Designing an antibody against a Nitrosotalea N-acetyltransferase domain-containing protein

The target is an N-acetyltransferase domain-containing protein from Nitrosotalea: MRISYDINSNVKSSELAALFKNSGIRRPTNMGRIGKMITNSNLIISARKNGKLVGILRALSDFSYACYVSDLAVDRKYQDKGIGKELVKLVRKALGGNVMILLLSSKEADAFYPHVGFEKAENAWRLPRKK

The starting antibody Fv, with its heavy (HC) and light (LC) chains each numbered sequentially: VH: EVQLQESGPSLVKPSQTLSLTCSVTGDSSIPSFWNWIRKFPGNKLEYMGYIFGEDFTYYNPSLKSRISITRDTSKNQYYLQLNSVTTEDTATYYCARLLGTPYKEYWGQGTTLTVSS VL: DVLMTQTPLSLPVSLGDQASISCRSSQSLLNSSGNNSLEWYLQKPGQSPKLLIYKASRRSSGVPDRFSGSGSGTDFTLKISRVEAEDLGVYYCFQAFHPPYTFGAGTKLELK

Modelled complex:
């Protein structure tokens, strides 16, 4: 069945919250906080089947040098359809070849990212959220 | 200020490929949606598609695999290609910067293209 | 596809009249930020379309305050409080929330 992809289209906080739950990614559930995440992200690629949000890539980028992908989530029912790989391909198309794309993977996704072209960044440092 | 100008042939024969160019001056460094819209005889408007960033494209499903939108960054130009045209593709074609924030739109003047044998 | 139904399709007026144009969408245009992704355009003869109203109710820069937009969800209205000669042309509503993005069929505002 056909999956449609769109960039920087409007995404409802409720449907993003449902996708986070249905994908198993740990993200806030407060609708106001999810709304801020959507509003303050300048690069969002959505994947939809028959209007239903089934995948998302949400990122922050200067469109010149760097991009941080904060969410890459695909509904569990659709994870065997190549949606995650397509989302990565599409963000590269939007950014072009001069922009570094950075993310933090879960342990469950460690095998996925090398297969779509990521290499480990051994010089990365993270200051954790305090709450 | 951003200005857009469409150019290309005014007449194309059925079954040929329509090719139009959008030339942009006053471009900004902010990635934008570069859109193609057409107006049919009878004043109906149809949204055709966009290119965003380097190569992210969106096409109206009604145009399926017939449509291609590309860019040449060095010339600040965007291109519309529509394959296998028929007389139903006769329209005035516009390129436009739409769909972005802030809500400031820019349109070309439009170019009328007739598909006729 | 989201169907955008405009009424009326033709609106004869006298200068100075109030005018009202309706646009109904087949799906809600209300986004997660509480804004309606509905725009109104005017195309005057010989010109390109120009944006009048965005987010259903906000006037674009330079648009006179006699133009107002209202509505939410699926039902939207454009009002002109006092029609002037420069307001004549074809008005379109446009949605850019649900791909494919769609225009209404247009409303021709013309002199009686």
């Amino acid at each position: 069945m056909r999956i449609s992809y769109d960039i920087n289209s409007n995404v409802k906080s409720s449907e993003l919250a449902a996708l986070f739950k249905n994908s198993g990614i740990r993200r806030p559930t407060n609708m106001g906080r999810i709304g801020k995440m959507i509003t303050n992200s300048n690069l969002i690629i959505s994947a939809r089947k028959n209007g239903k949000l089934v995948g998302i890539l949400r990122a922050l980028s200067d469109f010149s040098y760097a991009c941080y992908v904060s969410d890459l989530a695909v509904d569990r029912k659709y994870q065997d359809k190549g949606i995650g790989k397509e989302l990565v391909k599409l963000v590269r198309k939007a950014l072009g070849g001069n922009v570094m794309i950075l993310l933090l993977s879960s342990k469950e996704a460690d095998a996925f990212y090398p297969h779509v072209g990521f290499e480990k960044a051994e010089n990365a440092w993270r200051l954790p959220r305090k709450k | 200020e951003v200005q857009l100008q469409e150019s290309g042939p005014s007449l194309v024969k059925p079954s040929q490929t329509l090719s139009l160019t959008c030339s942009v001056t006053g471009d900004s460094s902010i990635p934008s949606f570069w859109n193609w819209i057409r107006k049919f005889p009878g004043n109906k408007l149809e949204y055709m598609g966009y290119i965003f960033g380097e190569d992210f494209t969106y096409y109206n499903p009604s145009l399926k695999s017939r449509i291609s939108i590309t860019r040449d960054t060095s010339k600040n130009q965007y291109y519309l290609q529509l394959n296998s045209v028929t007389t139903e593709d006769t329209a005035t074609y516009y390129c436009a910067r739409l769909l972005g924030t802030p809500y400031k739109e820019y349109w070309g003047q439009g170019t009328t293209l007739t598909v006729s044998s | 596809d989201v169907l955008m139904t405009q009424t009326p399709l033709s609106l004869p007026v006298s200068l100075g009249d109030q005018a009202s144009i309706s646009c109904r969408s087949s799906q809600s245009l209300l986004n997660s930020s509480g804004n309606n992704s509905l725009e109104w355009y005017l195309q005057k003869p010989g010109q390109s379309p120009k944006l009048l109203i965005y987010k259903a109710s906000r006037r674009s820069s330079g648009v006179p305050d006699r133009f107002s937009g209202s509505g939410s969800g699926t039902d939207f209205t454009l009002k002109i409080s006092r029609v002037e000669a420069e307001d004549l042309g074809v008005y379109y509503c446009f949605q850019a929330f649900h791909p494919p993005y769609t225009f209404g069929a247009g409303t021709k505002l013309e002199l009686k």

All structures and binding outcomes here are computed predictions, not measurements.

Q: Is the candidate with HC E54→Y, HC D55→E and LC S32→D a predicted improvement or a regression from the starting design?

A: An improvement, so it becomes the parent, the design on which further mutations are made. HC 54 and 55 keep their backbone hydrogen bonds to target A94 and K93. LC D32 trades serine's bond to the target V11 backbone for bonds to target S13 and its backbone. Aspartate may be a better acceptor there, but the three effects cannot be separated.

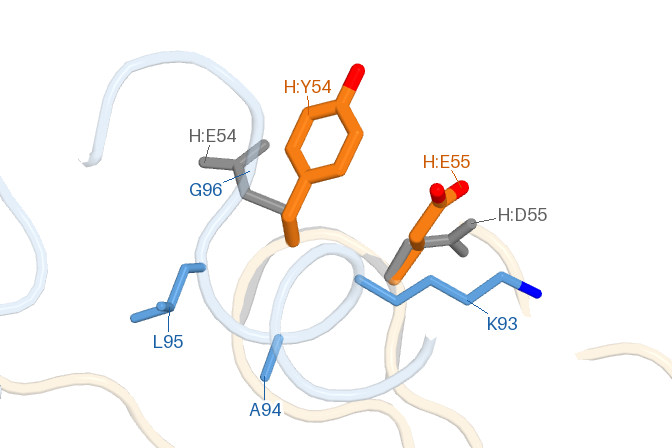
HC E54→Y and D55→E beside target K93 to G96, with old side chains gray, new ones orange and target residues blue. Only one of the repeated predictions is pictured each time, with dashes for its possible hydrogen bonds; the discussion ignores those that don't recur across predictions.

Q: Do HC F52→D, LC D32→E and LC P99→I strengthen predicted binding?

A: No, it gets far weaker, and the parent stays. In the parent, HC F52 rests against target I7 and F63, LC D32 bonds to target S13, and LC P99 touches target D6. The candidate cannot be placed reliably on the target, so its contacts are unknown. Putting a charge against a hydrophobic patch at HC 52 is one plausible cause.

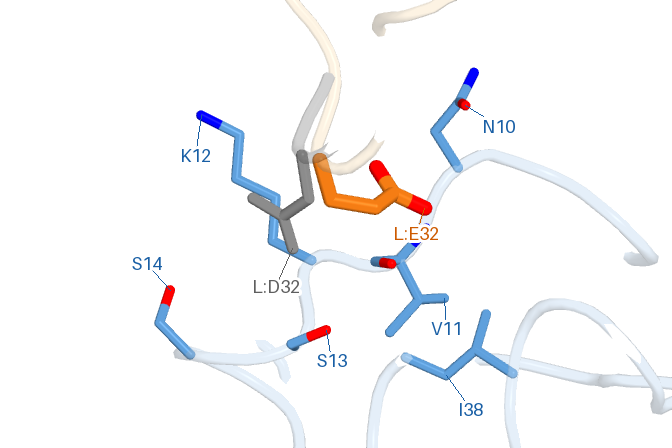
LC D32→E, overlaid on the parent's pose, near target N10, K12 and S13.

Q: Is HC F33→K expected to hurt or help binding?

A: It helps greatly and is carried forward. Phenylalanine only lies against target I7. Lysine keeps that contact and adds a hydrogen bond to the I7 backbone and a salt bridge with target D6. Its hydrocarbon stem and charged tip seem well suited to this strand's neighboring hydrophobic and acidic residues. Elsewhere, HC Y54 gains contact with target L95, and LC S37 bonds to target N10.

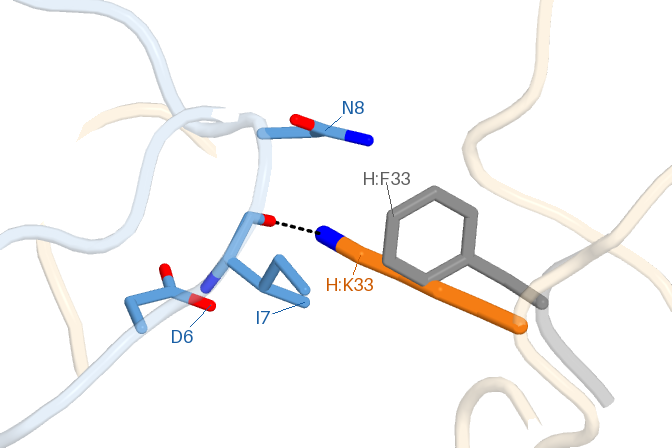
HC F33→K with target D6, I7 and N8.

Q: In predicted binding, is LC P99→S an improvement or a regression?

A: Neither; it performs on par with the parent and is not kept. Proline's packing against target D6 gives way to a hydrogen bond, while HC Y54 loses touch with target L95. Already paired with HC K33, target D6 may gain little from another polar partner.

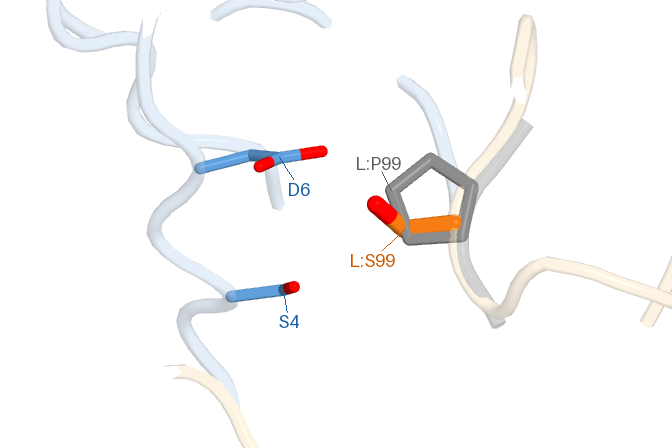
LC P99→S beside target S4 and D6.

Q: Does LC Y101→K strengthen modelled binding?

A: No, it stays about the same, and the parent is retained. Tyrosine hydrogen-bonds to target D6, whereas lysine finds no lasting partner. Contacts from other antibody residues to target L95, S13 and N10 also disappear, and it is unclear why these losses cost so little. A positive charge near an aspartate does not guarantee a salt bridge.

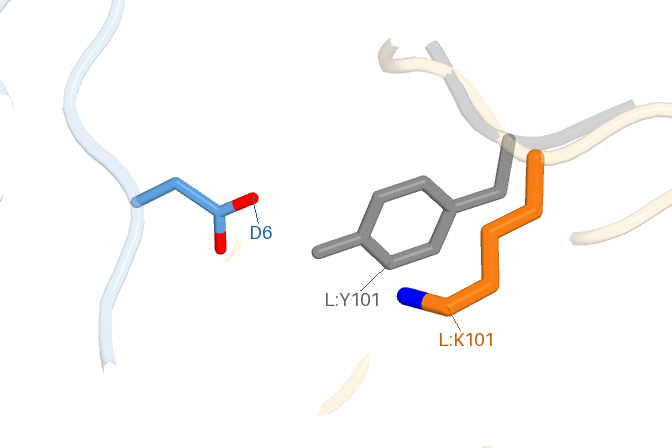
LC Y101→K beside target D6.

Q: Are HC P31→N, LC S33→K and LC P99→S predicted to hurt or help binding?

A: They help, and all three enter the parent. LC K33 hydrogen-bonds to target T39, which serine only grazes. HC 31 stays against target F63, and LC 99 leaves target D6 to brush target S4. Lysine's longer reach is a reasonable explanation, especially as LC P99→S is neutral alone, but HC N31 may also contribute.

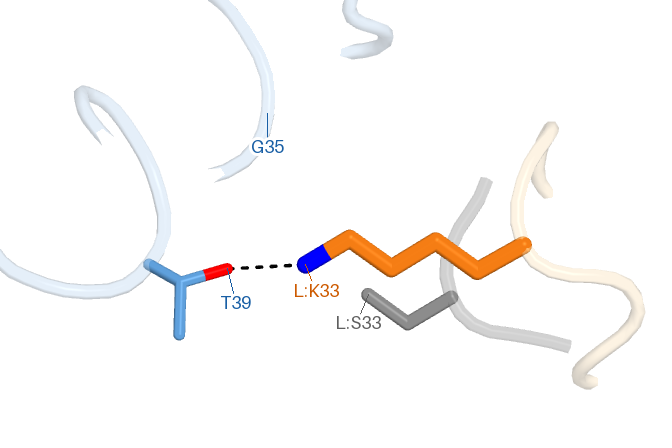
LC S33→K near target G35 and T39.

Q: Is the candidate with HC Y50→F, E55→L and F56→L a computed improvement or a regression?

A: A large regression, so it is dropped. Without its hydroxyl, HC 50 still touches target I7 but loses hydrogen bonds to the I7 backbone and target D6. HC L56 gives up target D6 and I45 while picking up target K93, and HC L55 preserves its backbone bond. Both the missing hydroxyl and the smaller side chain at HC 56 could matter.

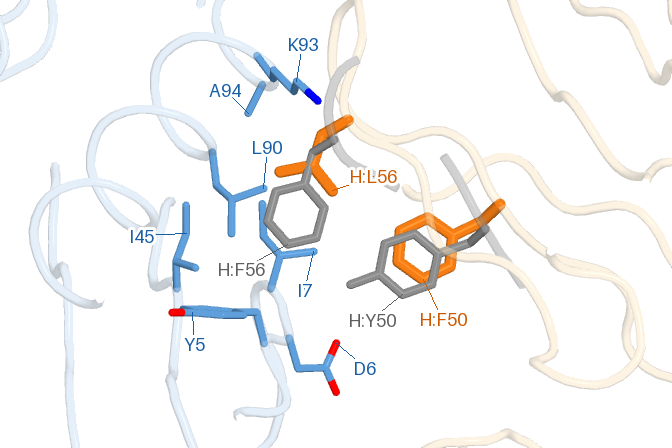
HC F56→L and Y50→F among target D6, I7, I45, L90 and A94.

Q: Are HC K33→R, HC F56→Y and LC F97→D expected to strengthen binding?

A: No, they weaken it sharply, and none is kept. HC R33 retains the bond to the target I7 backbone but loses the packing there and the salt bridge with target D6. HC Y56 gains bonds to that strand's backbone but loses target I45. LC D97 replaces packing against target N10 and K12 with a bond to N10. The new hydrogen bonds apparently cannot repay the losses.

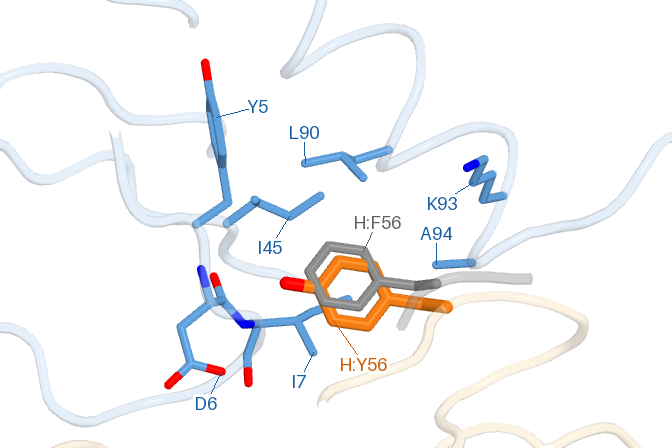
HC F56→Y among target D6, I7, I45, L90 and A94.

Q: Do HC I30→M, N31→L and Y54→L hurt or help predicted binding?

A: They hurt badly, and the parent stands. HC 30 and 31 both still touch target F63. HC L54 keeps its backbone bond to target A94 but no longer covers target L95 and G96. Losing the ring at this helix end may be costly, though a poorer fit around target F63 is also possible.

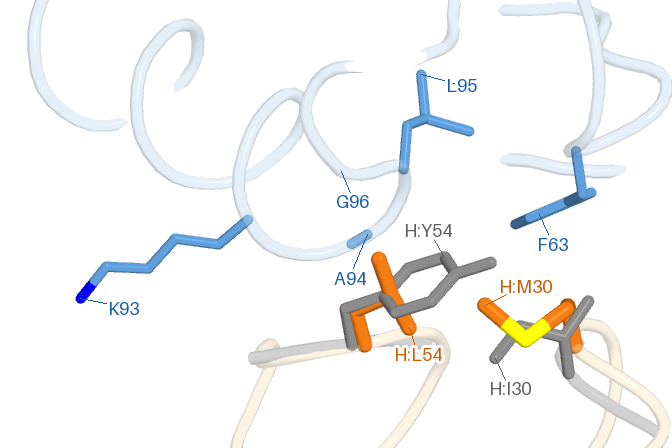
HC Y54→L and I30→M with target F63 and K93 to G96.

Q: In modelled binding, are LC D32→K, K33→P and Y101→F an improvement or a regression?

A: A regression, so they are set aside. LC 32 loses its hold on target K12 and S13, perhaps because the two lysines repel. LC P33 cannot replace the hydrogen bond to target T39, and LC F101 lacks the hydroxyl that bonds to target D6. Each removes a polar contact, so none can be singled out.

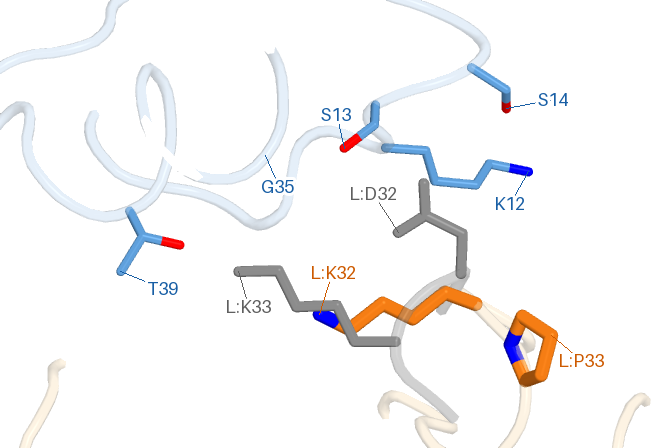
LC D32→K and K33→P near target K12, S13 and T39.

Q: Do HC N31→F, G53→E and Y58→V strengthen computed binding?

A: No, it becomes much weaker, and the parent is unchanged. Locally, little differs: HC 31 still meets target F63, while HC 53 and 58 only skim the target. However, HC Y54 loses its backbone bond to target A94, and LC S37 and F97 lose contacts with target N10 and K12, respectively. Replacing the glycine may distort its loop and shift the antibody.

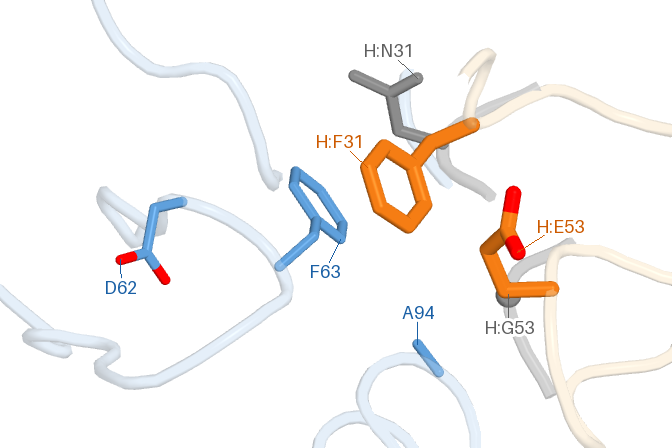
HC N31→F and G53→E near target D62, F63 and A94.

Q: Is HC F52→I predicted to hurt or help binding?

A: It hurts greatly and is not adopted. Phenylalanine spans target I7, F63 and A94, linking a strand, a loop and a helix. Isoleucine reaches only I7, and LC K33 also loses its bond to target T39. Hydrophobicity alone seems insufficient here without the breadth of the ring.

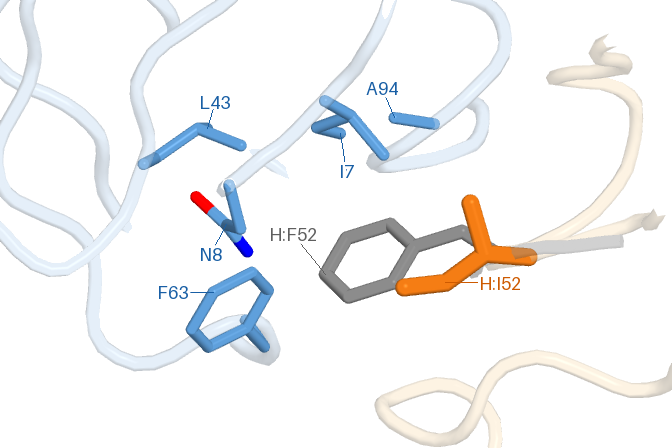
HC F52→I among target I7, F63 and A94.

Q: Is the candidate with HC Y54→L, LC L30→R and LC D32→S a predicted improvement or a regression?

A: A large regression, and the parent remains. HC L54 keeps target A94 and G96 but loses target L95. LC 30 remains at the fringe of target K12, and LC S32 still contacts target K12 and S13. These modest changes do not fully explain the drop. Both candidates with HC L54 fare poorly, which suggests, without proving, a preference for tyrosine over leucine.

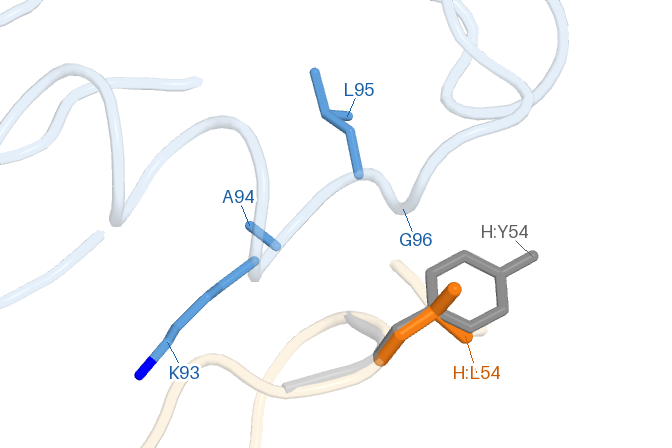
HC Y54→L beside target K93 to G96.

Q: Does HC G53→M strengthen predicted binding?

A: No, it gets far weaker, so glycine stays. Glycine hardly meets target A94, while methionine presses against target F63, A94 and L95. Yet the backbone bond between HC Y54 and target A94 disappears, as it does in the candidate with HC E53. A bulky side chain here probably keeps the two backbones from pairing.

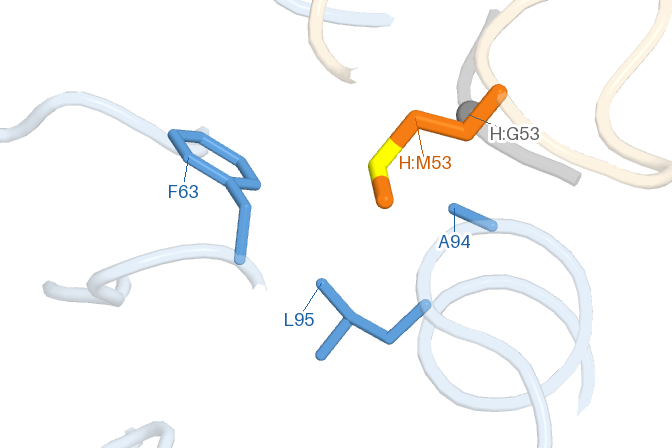
HC G53→M with target F63, A94 and L95.

Q: Is HC N31→E expected to hurt or help binding?

A: It helps and is kept. Asparagine and glutamate both lie against target F63, and the new charge forms no salt bridge, so the contacts do not explain the gain.

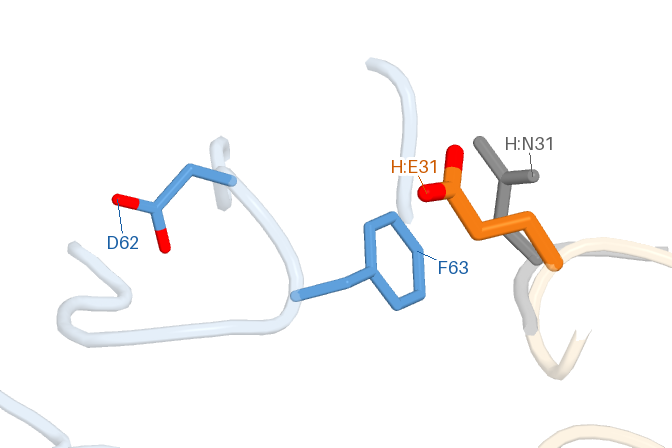
HC N31→E beside target D62 and F63.

This last candidate is the best overall and is predicted to bind far better than the start. It carries HC P31→E, F33→K, E54→Y and D55→E, with LC S32→D, S33→K and P99→S.

Its sequence: VH: EVQLQESGPSLVKPSQTLSLTCSVTGDSSIESKWNWIRKFPGNKLEYMGYIFGYEFTYYNPSLKSRISITRDTSKNQYYLQLNSVTTEDTATYYCARLLGTPYKEYWGQGTTLTVSS VL: DVLMTQTPLSLPVSLGDQASISCRSSQSLLNDKGNNSLEWYLQKPGQSPKLLIYKASRRSSGVPDRFSGSGSGTDFTLKISRVEAEDLGVYYCFQAFHSPYTFGAGTKLELK

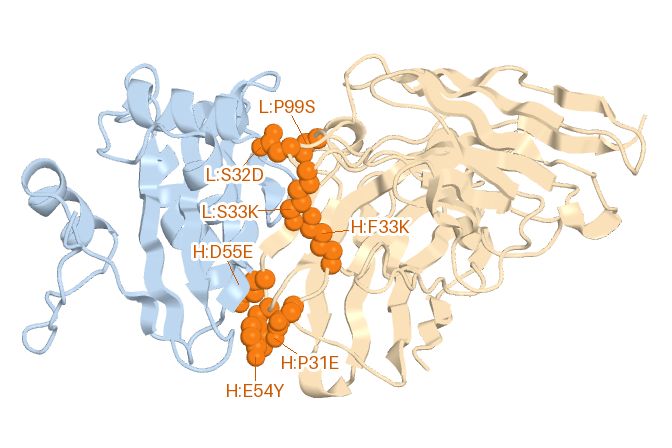
The final complex, with the target pale blue, the antibody pale orange and side chains that differ from the start as orange spheres.

The predictions favor a binder that meets the target's D6 and I7 strand with both polar and hydrophobic groups. Lysine at HC 33 is the clearest gain, and arginine does not reproduce its salt bridge. Tyrosine at HC 50 adds hydrogen bonds to the same strand, while phenylalanines at HC 52 and 56 link target I7 to the helix bearing A94. At that helix's end, the predictions favor glycine at HC 53 and, less certainly, tyrosine at HC 54, with the backbones of HC 54 and 55 bonded to the target's.

They also favor glutamate over asparagine at HC 31, beside target F63. Aspartate at LC 32 near target K12 and S13, and lysine at LC 33 near target T39, have support only from combined mutations, as do the choices at HC 50 and 56 and phenylalanine at LC 97. For predicted binding, avoid removing the ring at HC 52, adding bulk at HC 53, or giving up established packing and the salt bridge for extra hydrogen bonds.